Variants of a minibinder against a DUF1905 domain-containing protein

The target is a DUF1905 domain-containing protein, with this sequence: MSKYEFDARIIKHEGLDAGYIEFPYVVEKEFGKKGQVKVKAFFDGLLYRGSLVKMGHDCHIIGLTKEICKKIGKNSGDIVHVIIEEDLEERTIEIPAELLERLSADGTAMELFEKLSYTHKKEYVQWIMSAKKEKTRIQQIEKAVEMIKNRRKEP

Starting binder: GNKEIQEAKQKAMDKQDEIKNLQDELTDKAENKGKKPTKKQMKKLDKLMDELQSLVERYKALLEENGKPMDALKKIMKVAKILYITEMLLQNLQ

Modelled complex:
């Protein structure tokens, strides 16, 4: 688990009631991603879930609200201690249309599927998609729905 | 070439307008009607911000490869930062 710890100066944003800090590492190298990176940030120990963005600048930034600054007793120009780690809890999974259809037809199955962790959802989807033949894939979808209804967390 | 650069600039500007329009709507509802943005609306905004980041980086790369002035890019980058901070403020209403 990569955790990035550093001090940063809070930079004022003119015209908005907010500031930001610069992330001193190369995000593409550290996270292997090109877009925004969802993160858990700790500003002087205060947890904030936000995003690292670059938008053409030389480095990525993450914003701080006036409320955050007030809670930590700091303002623009002050140094804040920052800990950042990637926030993996909101990752999306592309659900096969046939699996989604079968889950939706049974509201209990859909509810139980949505309660599964990202990892367990991914395991079911990967198992179904590993089938090379359509007949086998359809059988695995039916089995997956039954397993989920029986509160089994993995195929 | 020069046409590709102008297309990249226009795509970035169009995306900024799309984001600003959605943010203005969500901000007005939150400030004047007490209606917080929904998760669906925030996911849409988040997707648009990802697209904007890619478009800005593409435009920047084209300018650099062709040795072109950065004036228009700098204006686009300034607006993009404002849009990001505005999205952050909207997310804190959740």
């Amino acid at each position: 688990m990569s955790k990035y710890e550093f001090d940063a100066r809070i930079i004022k944003h003119e015209g908005l009631d907010a500031g930001y800090i610069e992330f001193p590492y190369v995000v593409e190298k550290e996270f292997g991603k090109k877009g925004q990176v969802k993160v858990k940030a700790f500003f002087d120990g205060l947890l904030y879930r936000g995003s690292l963005v670059k938008m053409g600048h030389d480095c990525h930034i993450i914003g701080l609200t006036k409320e955050i600054c007030k809670k930590i007793g700091k303002n623009s120009g002050d140094i804040v201690h920052v800990i950042i780690e990637e926030d993996l809890e909101e990752r999306t999974i592309e659900i096969p249309a046939e699996l989604l259809e079968r889950l939706s037809a049974d509201g209990t199955a859909m509810e139980l599927f949505e309660k599964l962790s990202y990892t367990h959802k991914k395991e079911y989807v990967q198992w179904i998609m590993s089938a090379k033949k359509e007949k086998t894939r359809i059988q695995q979808i039916e089995k997956a729905v039954e397993m989920i209804k029986n509160r089994r967390k993995e195929p | 070439g020069n046409k590709e650069i102008q297309e990249a600039k226009q795509k970035a500007m169009d995306k900024q307008d799309e984001i600003k329009n959605l943010q203005d709507e969500l901000t007005d509802k939150a400030e004047n009607k007490g209606k917080k943005p929904t998760k669906k609306q925030m996911k849409k905004l988040d997707k648009l911000m990802d697209e904007l980041q890619s478009l800005v980086e593409r435009y920047k790369a084209l300018l650099e490869e062709n040795g072109k002035p950065m004036d228009a890019l700098k204006k686009i980058m300034k607006v993009a930062k404002i849009l990001y901070i505005t999205e952050m403020l909207l997310q804190n209403l959740q």

Binding has not been measured; all structures and outcomes here are computed predictions.

Trial 1. L52→A shortens a helix 2 leucine that rests against target M55. The variant's predicted affinity falls below that of the starting design, which remains the reference. No reliable bound structure emerges, but alanine is probably too short to cover the greasy methionine side chain.

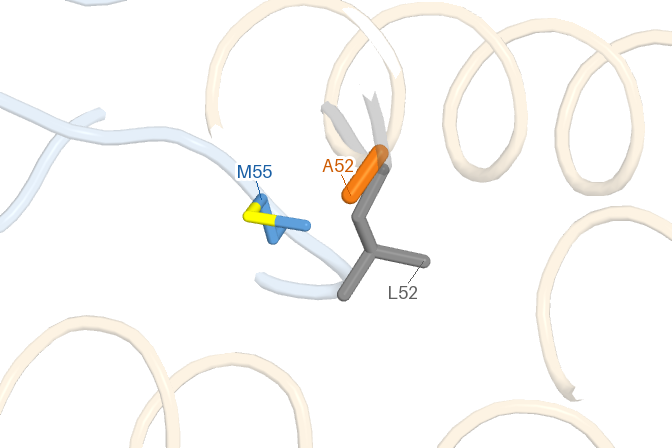
Binder L52→A beside target M55, with the old side chain gray, the new one orange and the target blue. In every panel, a dashed line is a polar contact in that particular model; the text goes by what most predictions agree on, which may be fewer bonds.

Trial 2. I82→L and M88→F alter helix 3, where I82 touches target H13 and M88 lies against target G63, L64 and T65. With both introduced, the prediction is impaired binding. The new contacts are uncertain. A rigid ring may fit poorly where flexible methionine sits, but either change could be responsible.

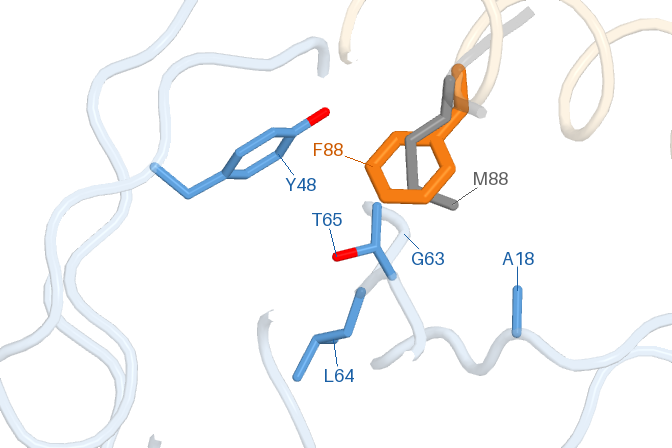
Binder M88→F with target A18, Y48, G63, L64 and T65.

Trial 3. D50→P replaces an aspartate hydrogen-bonded to target Q36, and L52→R replaces the leucine on target M55. The pair weakens predicted affinity, and the binder cannot be placed with confidence. Proline may distort helix 2, and arginine brings charge to a nonpolar contact; their effects are not separated.

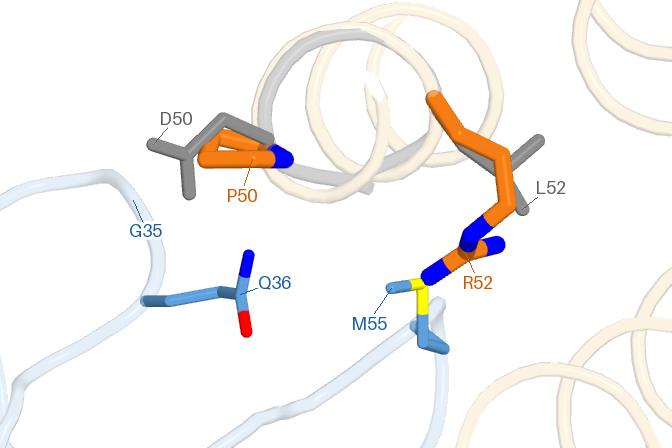
Binder D50→P and L52→R, laid onto the earlier design's pose, with target G35, Q36 and M55.

Trial 4. Q53→H changes a helix 2 glutamine that hydrogen-bonds to the backbone of target K34 and touches target G35 and M55. Compared with the reference, it produces about equivalent modelled binding and is not kept. Histidine contacts target G35, Q36 and V53 through M55, bonding to the K54 and M55 backbone. Hydrogen bonds lost elsewhere, to target Q36 and Y20, may offset these gains.

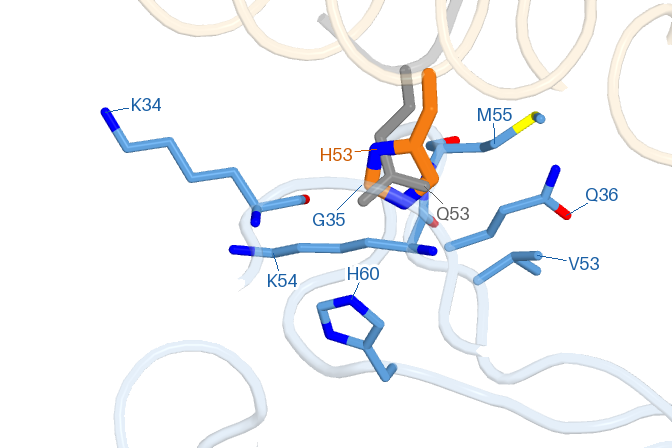
Binder Q53→H with target K34 through Q36 and V53 through M55.

Trial 5. Y84→L replaces a helix 3 tyrosine that sits on target V53 and I61 and hydrogen-bonds to the backbone of target S51 and G63. Following the change, predicted binding is enhanced, and this variant becomes the reference. Leucine gives up the hydrogen bonds but keeps the nonpolar contacts, suggesting that this strand surface suits a compact aliphatic group better than a long, polar-tipped ring.

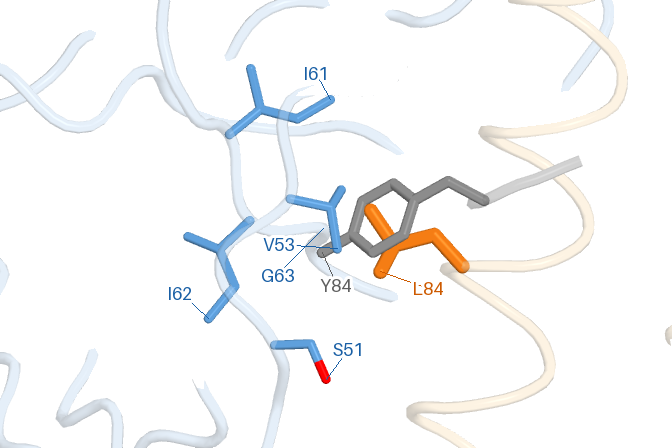
Binder Y84→L with target S51, V53, I61 and G63.

Trial 6. K81→F changes a helix 3 lysine lying against target H13, Y20 and H57. It leaves the design a far stronger predicted binder and joins L84 in the reference. The ring contacts target H13, L16, A18, G19 and Y20, while binder K78 now reaches target E14 and L16. The likely benefit is covering a largely nonpolar patch without burying a charge.

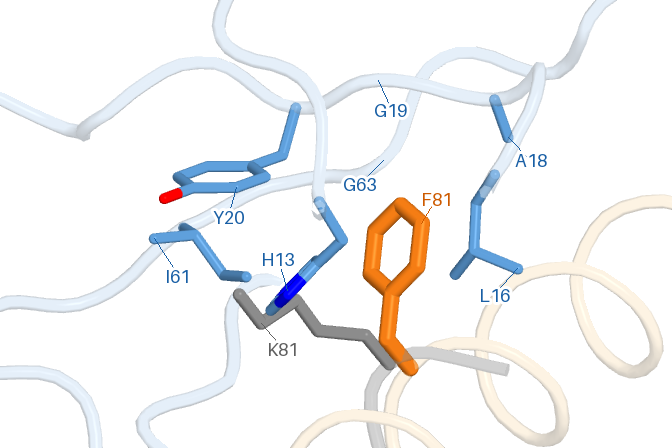
Binder K81→F with target H13, L16, A18, G19 and Y20.

Trial 7. L52→A again trims the leucine on target M55, now with F81 and L84 present. The variant's predicted affinity sinks far below the reference, and no dependable binding arrangement is found. The improved helix 3 apparently cannot make up for a short side chain here.

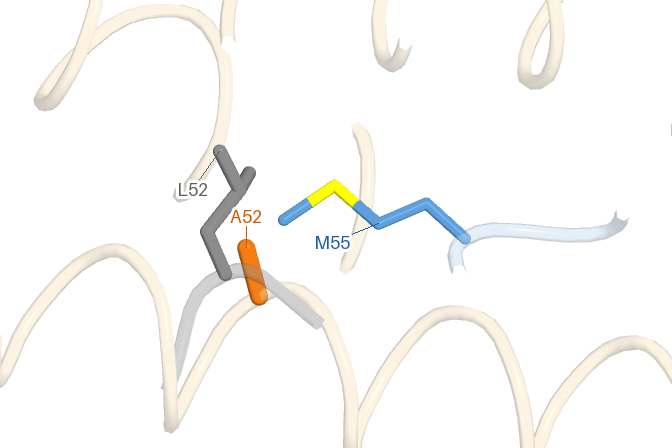
Binder L52→A beside target M55.

Trial 8. L89→Q puts an amide in place of a helix 3 leucine touching target T65. The computed verdict for binding is essentially no change, so L89 stays. Glutamine also touches T65, which suggests a partly exposed site that accepts either polarity.

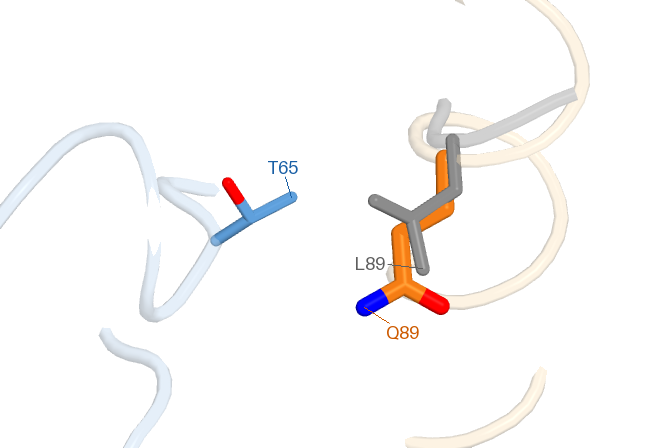
Binder L89→Q beside target T65.

Trial 9. M77→L swaps a helix 3 methionine that lies along target loop residues G56 and H57. This greatly weakens predicted affinity. Leucine keeps the G56 contact but loses H57, and binder K78 loses its hydrogen bond to the backbone of target E14. Both side chains are nonpolar, so methionine's longer, unbranched shape probably matters.

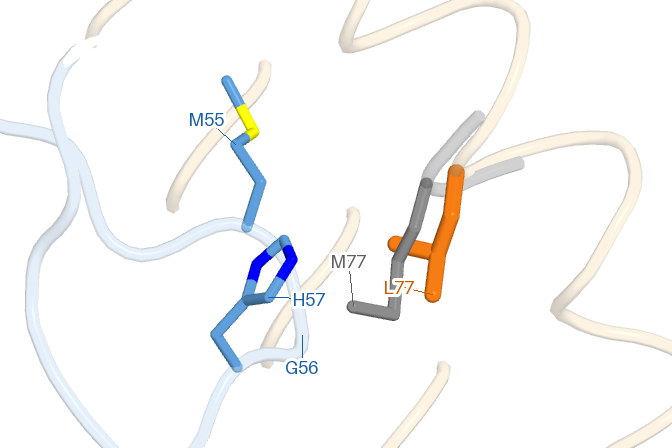
Binder M77→L with target M55, G56 and H57.

Trial 10. Q91→Y enlarges a helix 3 residue that only grazes target K38, R49, G50 and S51. Against the reference, it gives roughly equivalent predicted binding and is not retained. Tyrosine leans on target K38 and hydrogen-bonds to it, and binder E87 bonds to target S51. These polar contacts may do little more than replace bonds to water.

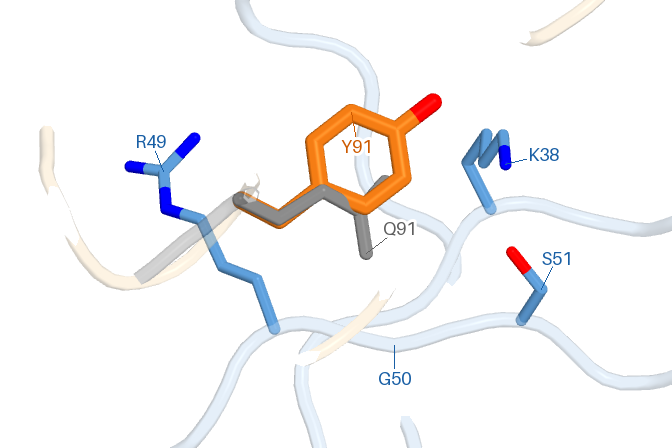
Binder Q91→Y with target K38, R49, G50 and S51.

Trial 11. L52→Y and L84→N replace the leucines that meet target M55 and V53, respectively. After these changes, modelled binding is sharply reduced, and the complex is too uncertain to assign contacts. Tyrosine may crowd M55 and asparagine may be too polar for V53, but neither change is tested alone.

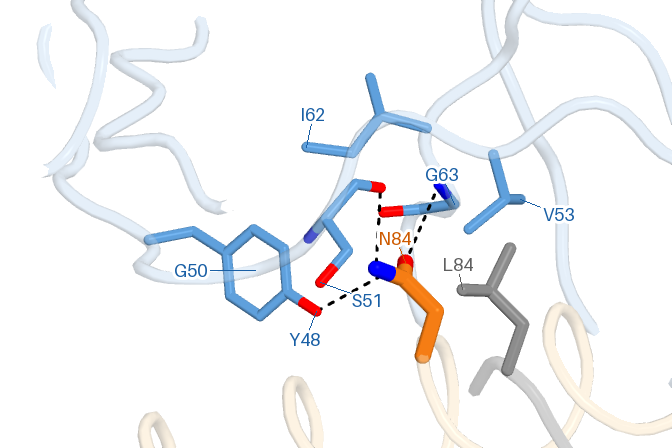
Binder L84→N with target S51, V53, I62 and G63.

Trial 12. E57→M changes a helix 2 glutamate that touches target K54 and hydrogen-bonds to the backbone of target G56. It leaves the design a weaker binder in the prediction. Methionine touches both residues without that bond, and binder D46 no longer rests against target K38. A carboxylate probably better suits an available backbone amide next to a lysine.

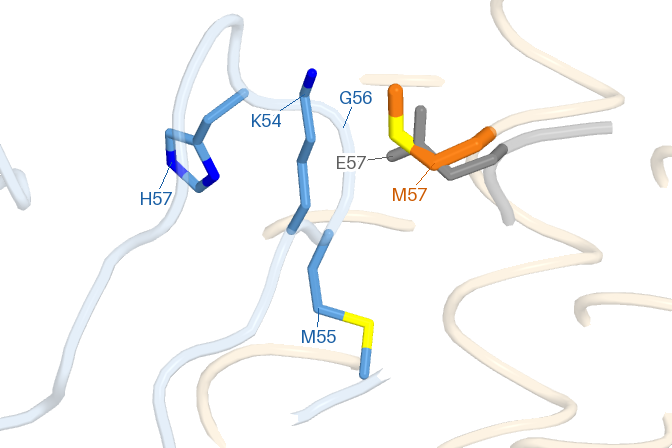
Binder E57→M with target K54, M55, G56 and H57.

Trial 13. Q53→D and Q91→M come together. In the reference, Q53 bonds to the backbone of target K34 and K54 and touches K54 and M55, while Q91 skims target K38 and R49 through S51. The variant's predicted affinity rises above the reference, and both changes are carried forward. D53 contacts target V53 through M55 and bonds to the K54 and M55 backbone; M91 lies against target K38, R49 and G50. Binder E57 also gains a salt bridge to target K54. Either change could supply the benefit, and since histidine makes the same backbone bonds in trial 4, those alone may not explain it.

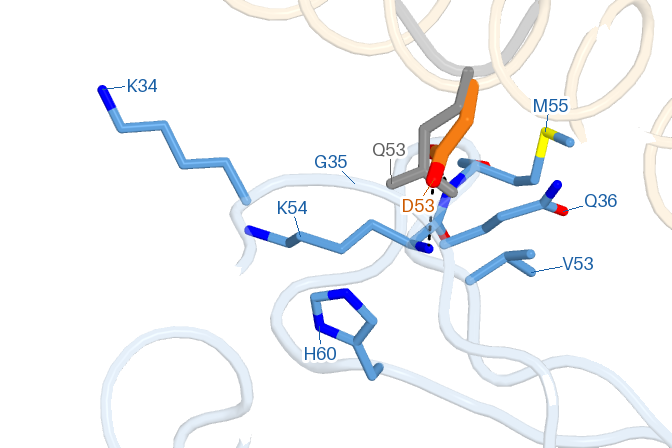
Binder Q53→D with target K34, V53, K54 and M55.

Trial 14. K29→E reverses a charge on helix 1, at a position with no lasting target contact. With it introduced, binding is expected to stay about the same, and K29 is retained. Glutamate makes no steady contact either, so the site is probably too remote to matter.

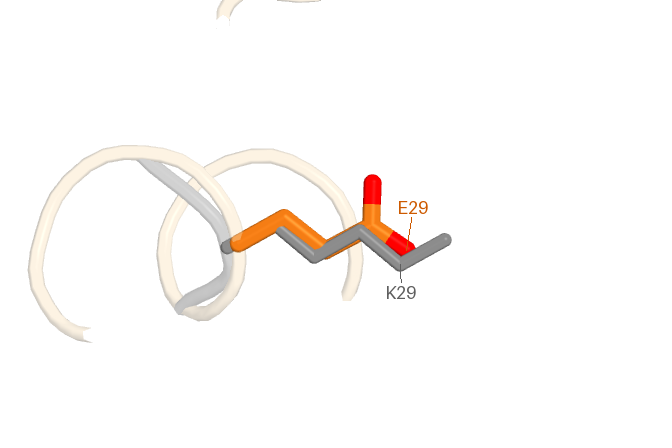
Binder K29→E, with the old binder laid onto the new pose and no target residue near enough to draw.

Trial 15. F81→L removes the ring that covers target H13, L16, A18, G19 and Y20. This leaves predicted affinity about as it is, and the reference keeps F81. Leucine holds on to target L16 and Y20, while binder M88 picks up target F43. The gain in trial 6 therefore seems to reflect nonpolar character more than aromaticity.

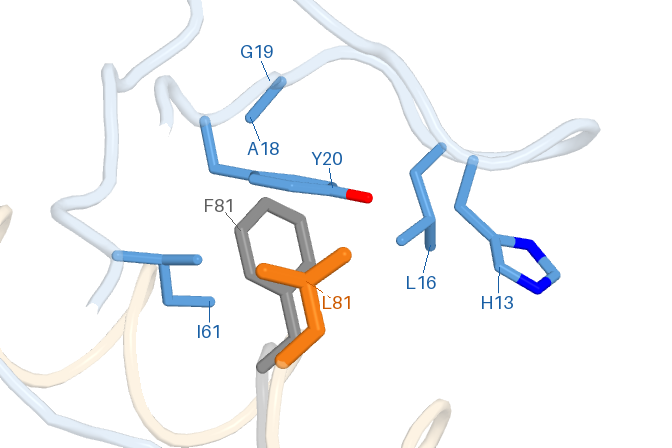
Binder F81→L with target H13, L16, A18, G19 and Y20.

Trial 16. L84→A cuts back the leucine resting on target V53. Relative to the reference, it produces looser modelled binding. Alanine has no persistent contact, and although binder F81 gains target I61 and G63, binder M88 loses target G63 and T65. Taken with trial 5, this suggests that an intermediate size fits best.

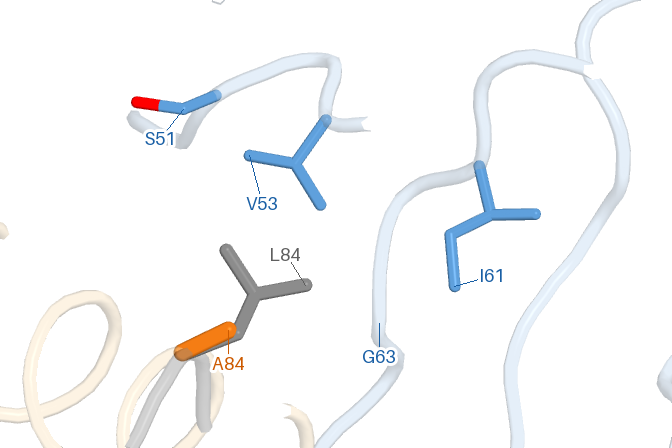
Binder L84→A with target S51, V53, I61 and G63.

Trial 17. D53→T replaces the aspartate bonded to the backbone of target K54 and M55. Following the change, computed binding is reduced. Threonine only brushes those residues, and binder E87 loses its links to target K38 and S51. A side chain branched so near the helix probably cannot reach the loop backbone as aspartate does.

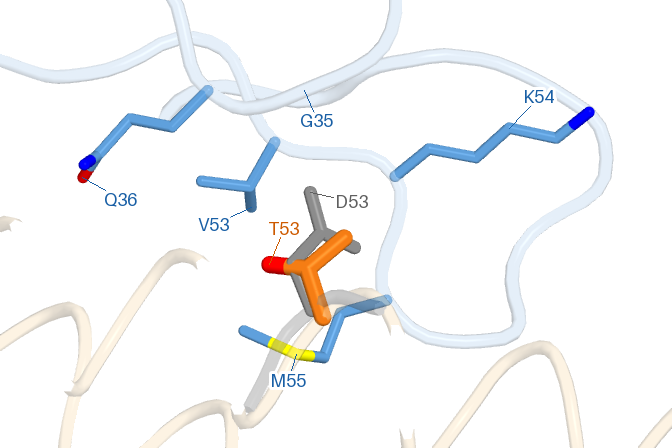
Binder D53→T with target G35, Q36, V53, K54 and M55.

The best design overall is that of trial 13, which carries Q53→D, K81→F, Y84→L and Q91→M. Its interface is modelled with confidence, and it is predicted to bind far better than the start.

Final binder: GNKEIQEAKQKAMDKQDEIKNLQDELTDKAENKGKKPTKKQMKKLDKLMDELDSLVERYKALLEENGKPMDALKKIMKVAFILLITEMLLMNLQ

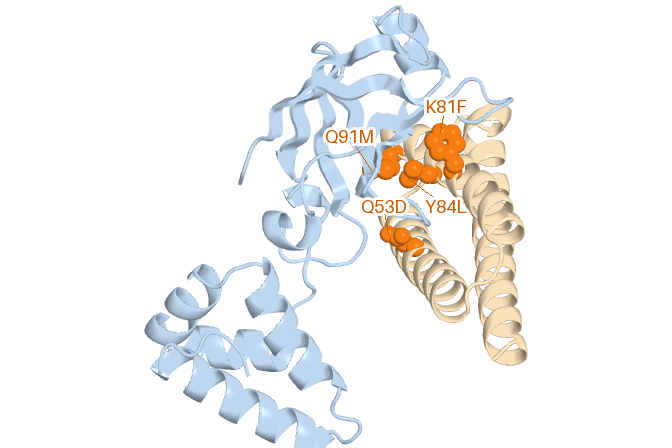
The final complex, with the target pale blue, the binder pale orange and side chains that differ from the start as orange spheres.

The predictions favor an interface built on binder helices 2 and 3. On helix 3, they favor phenylalanine or leucine at 81 against target L16 and Y20, a medium aliphatic side chain at 84 on target V53, and methionine at 77 along target G56 and H57. On helix 2, they favor leucine at 52 over target M55, with glutamate at 57 and aspartate at 53 bonding to the backbone of the same loop. The advantage of D53 over glutamine is seen only together with M91. Binder positions 29 and 89 tolerate the changes tried.

The predictions argue against alanine at binder position 52 or 84, tyrosine at 84, lysine at 81, leucine at 77, methionine at 57 and threonine at 53. Proline at 50, arginine or tyrosine at 52, leucine at 82, asparagine at 84 and phenylalanine at 88 are also suspect, though each is tested only as part of a pair.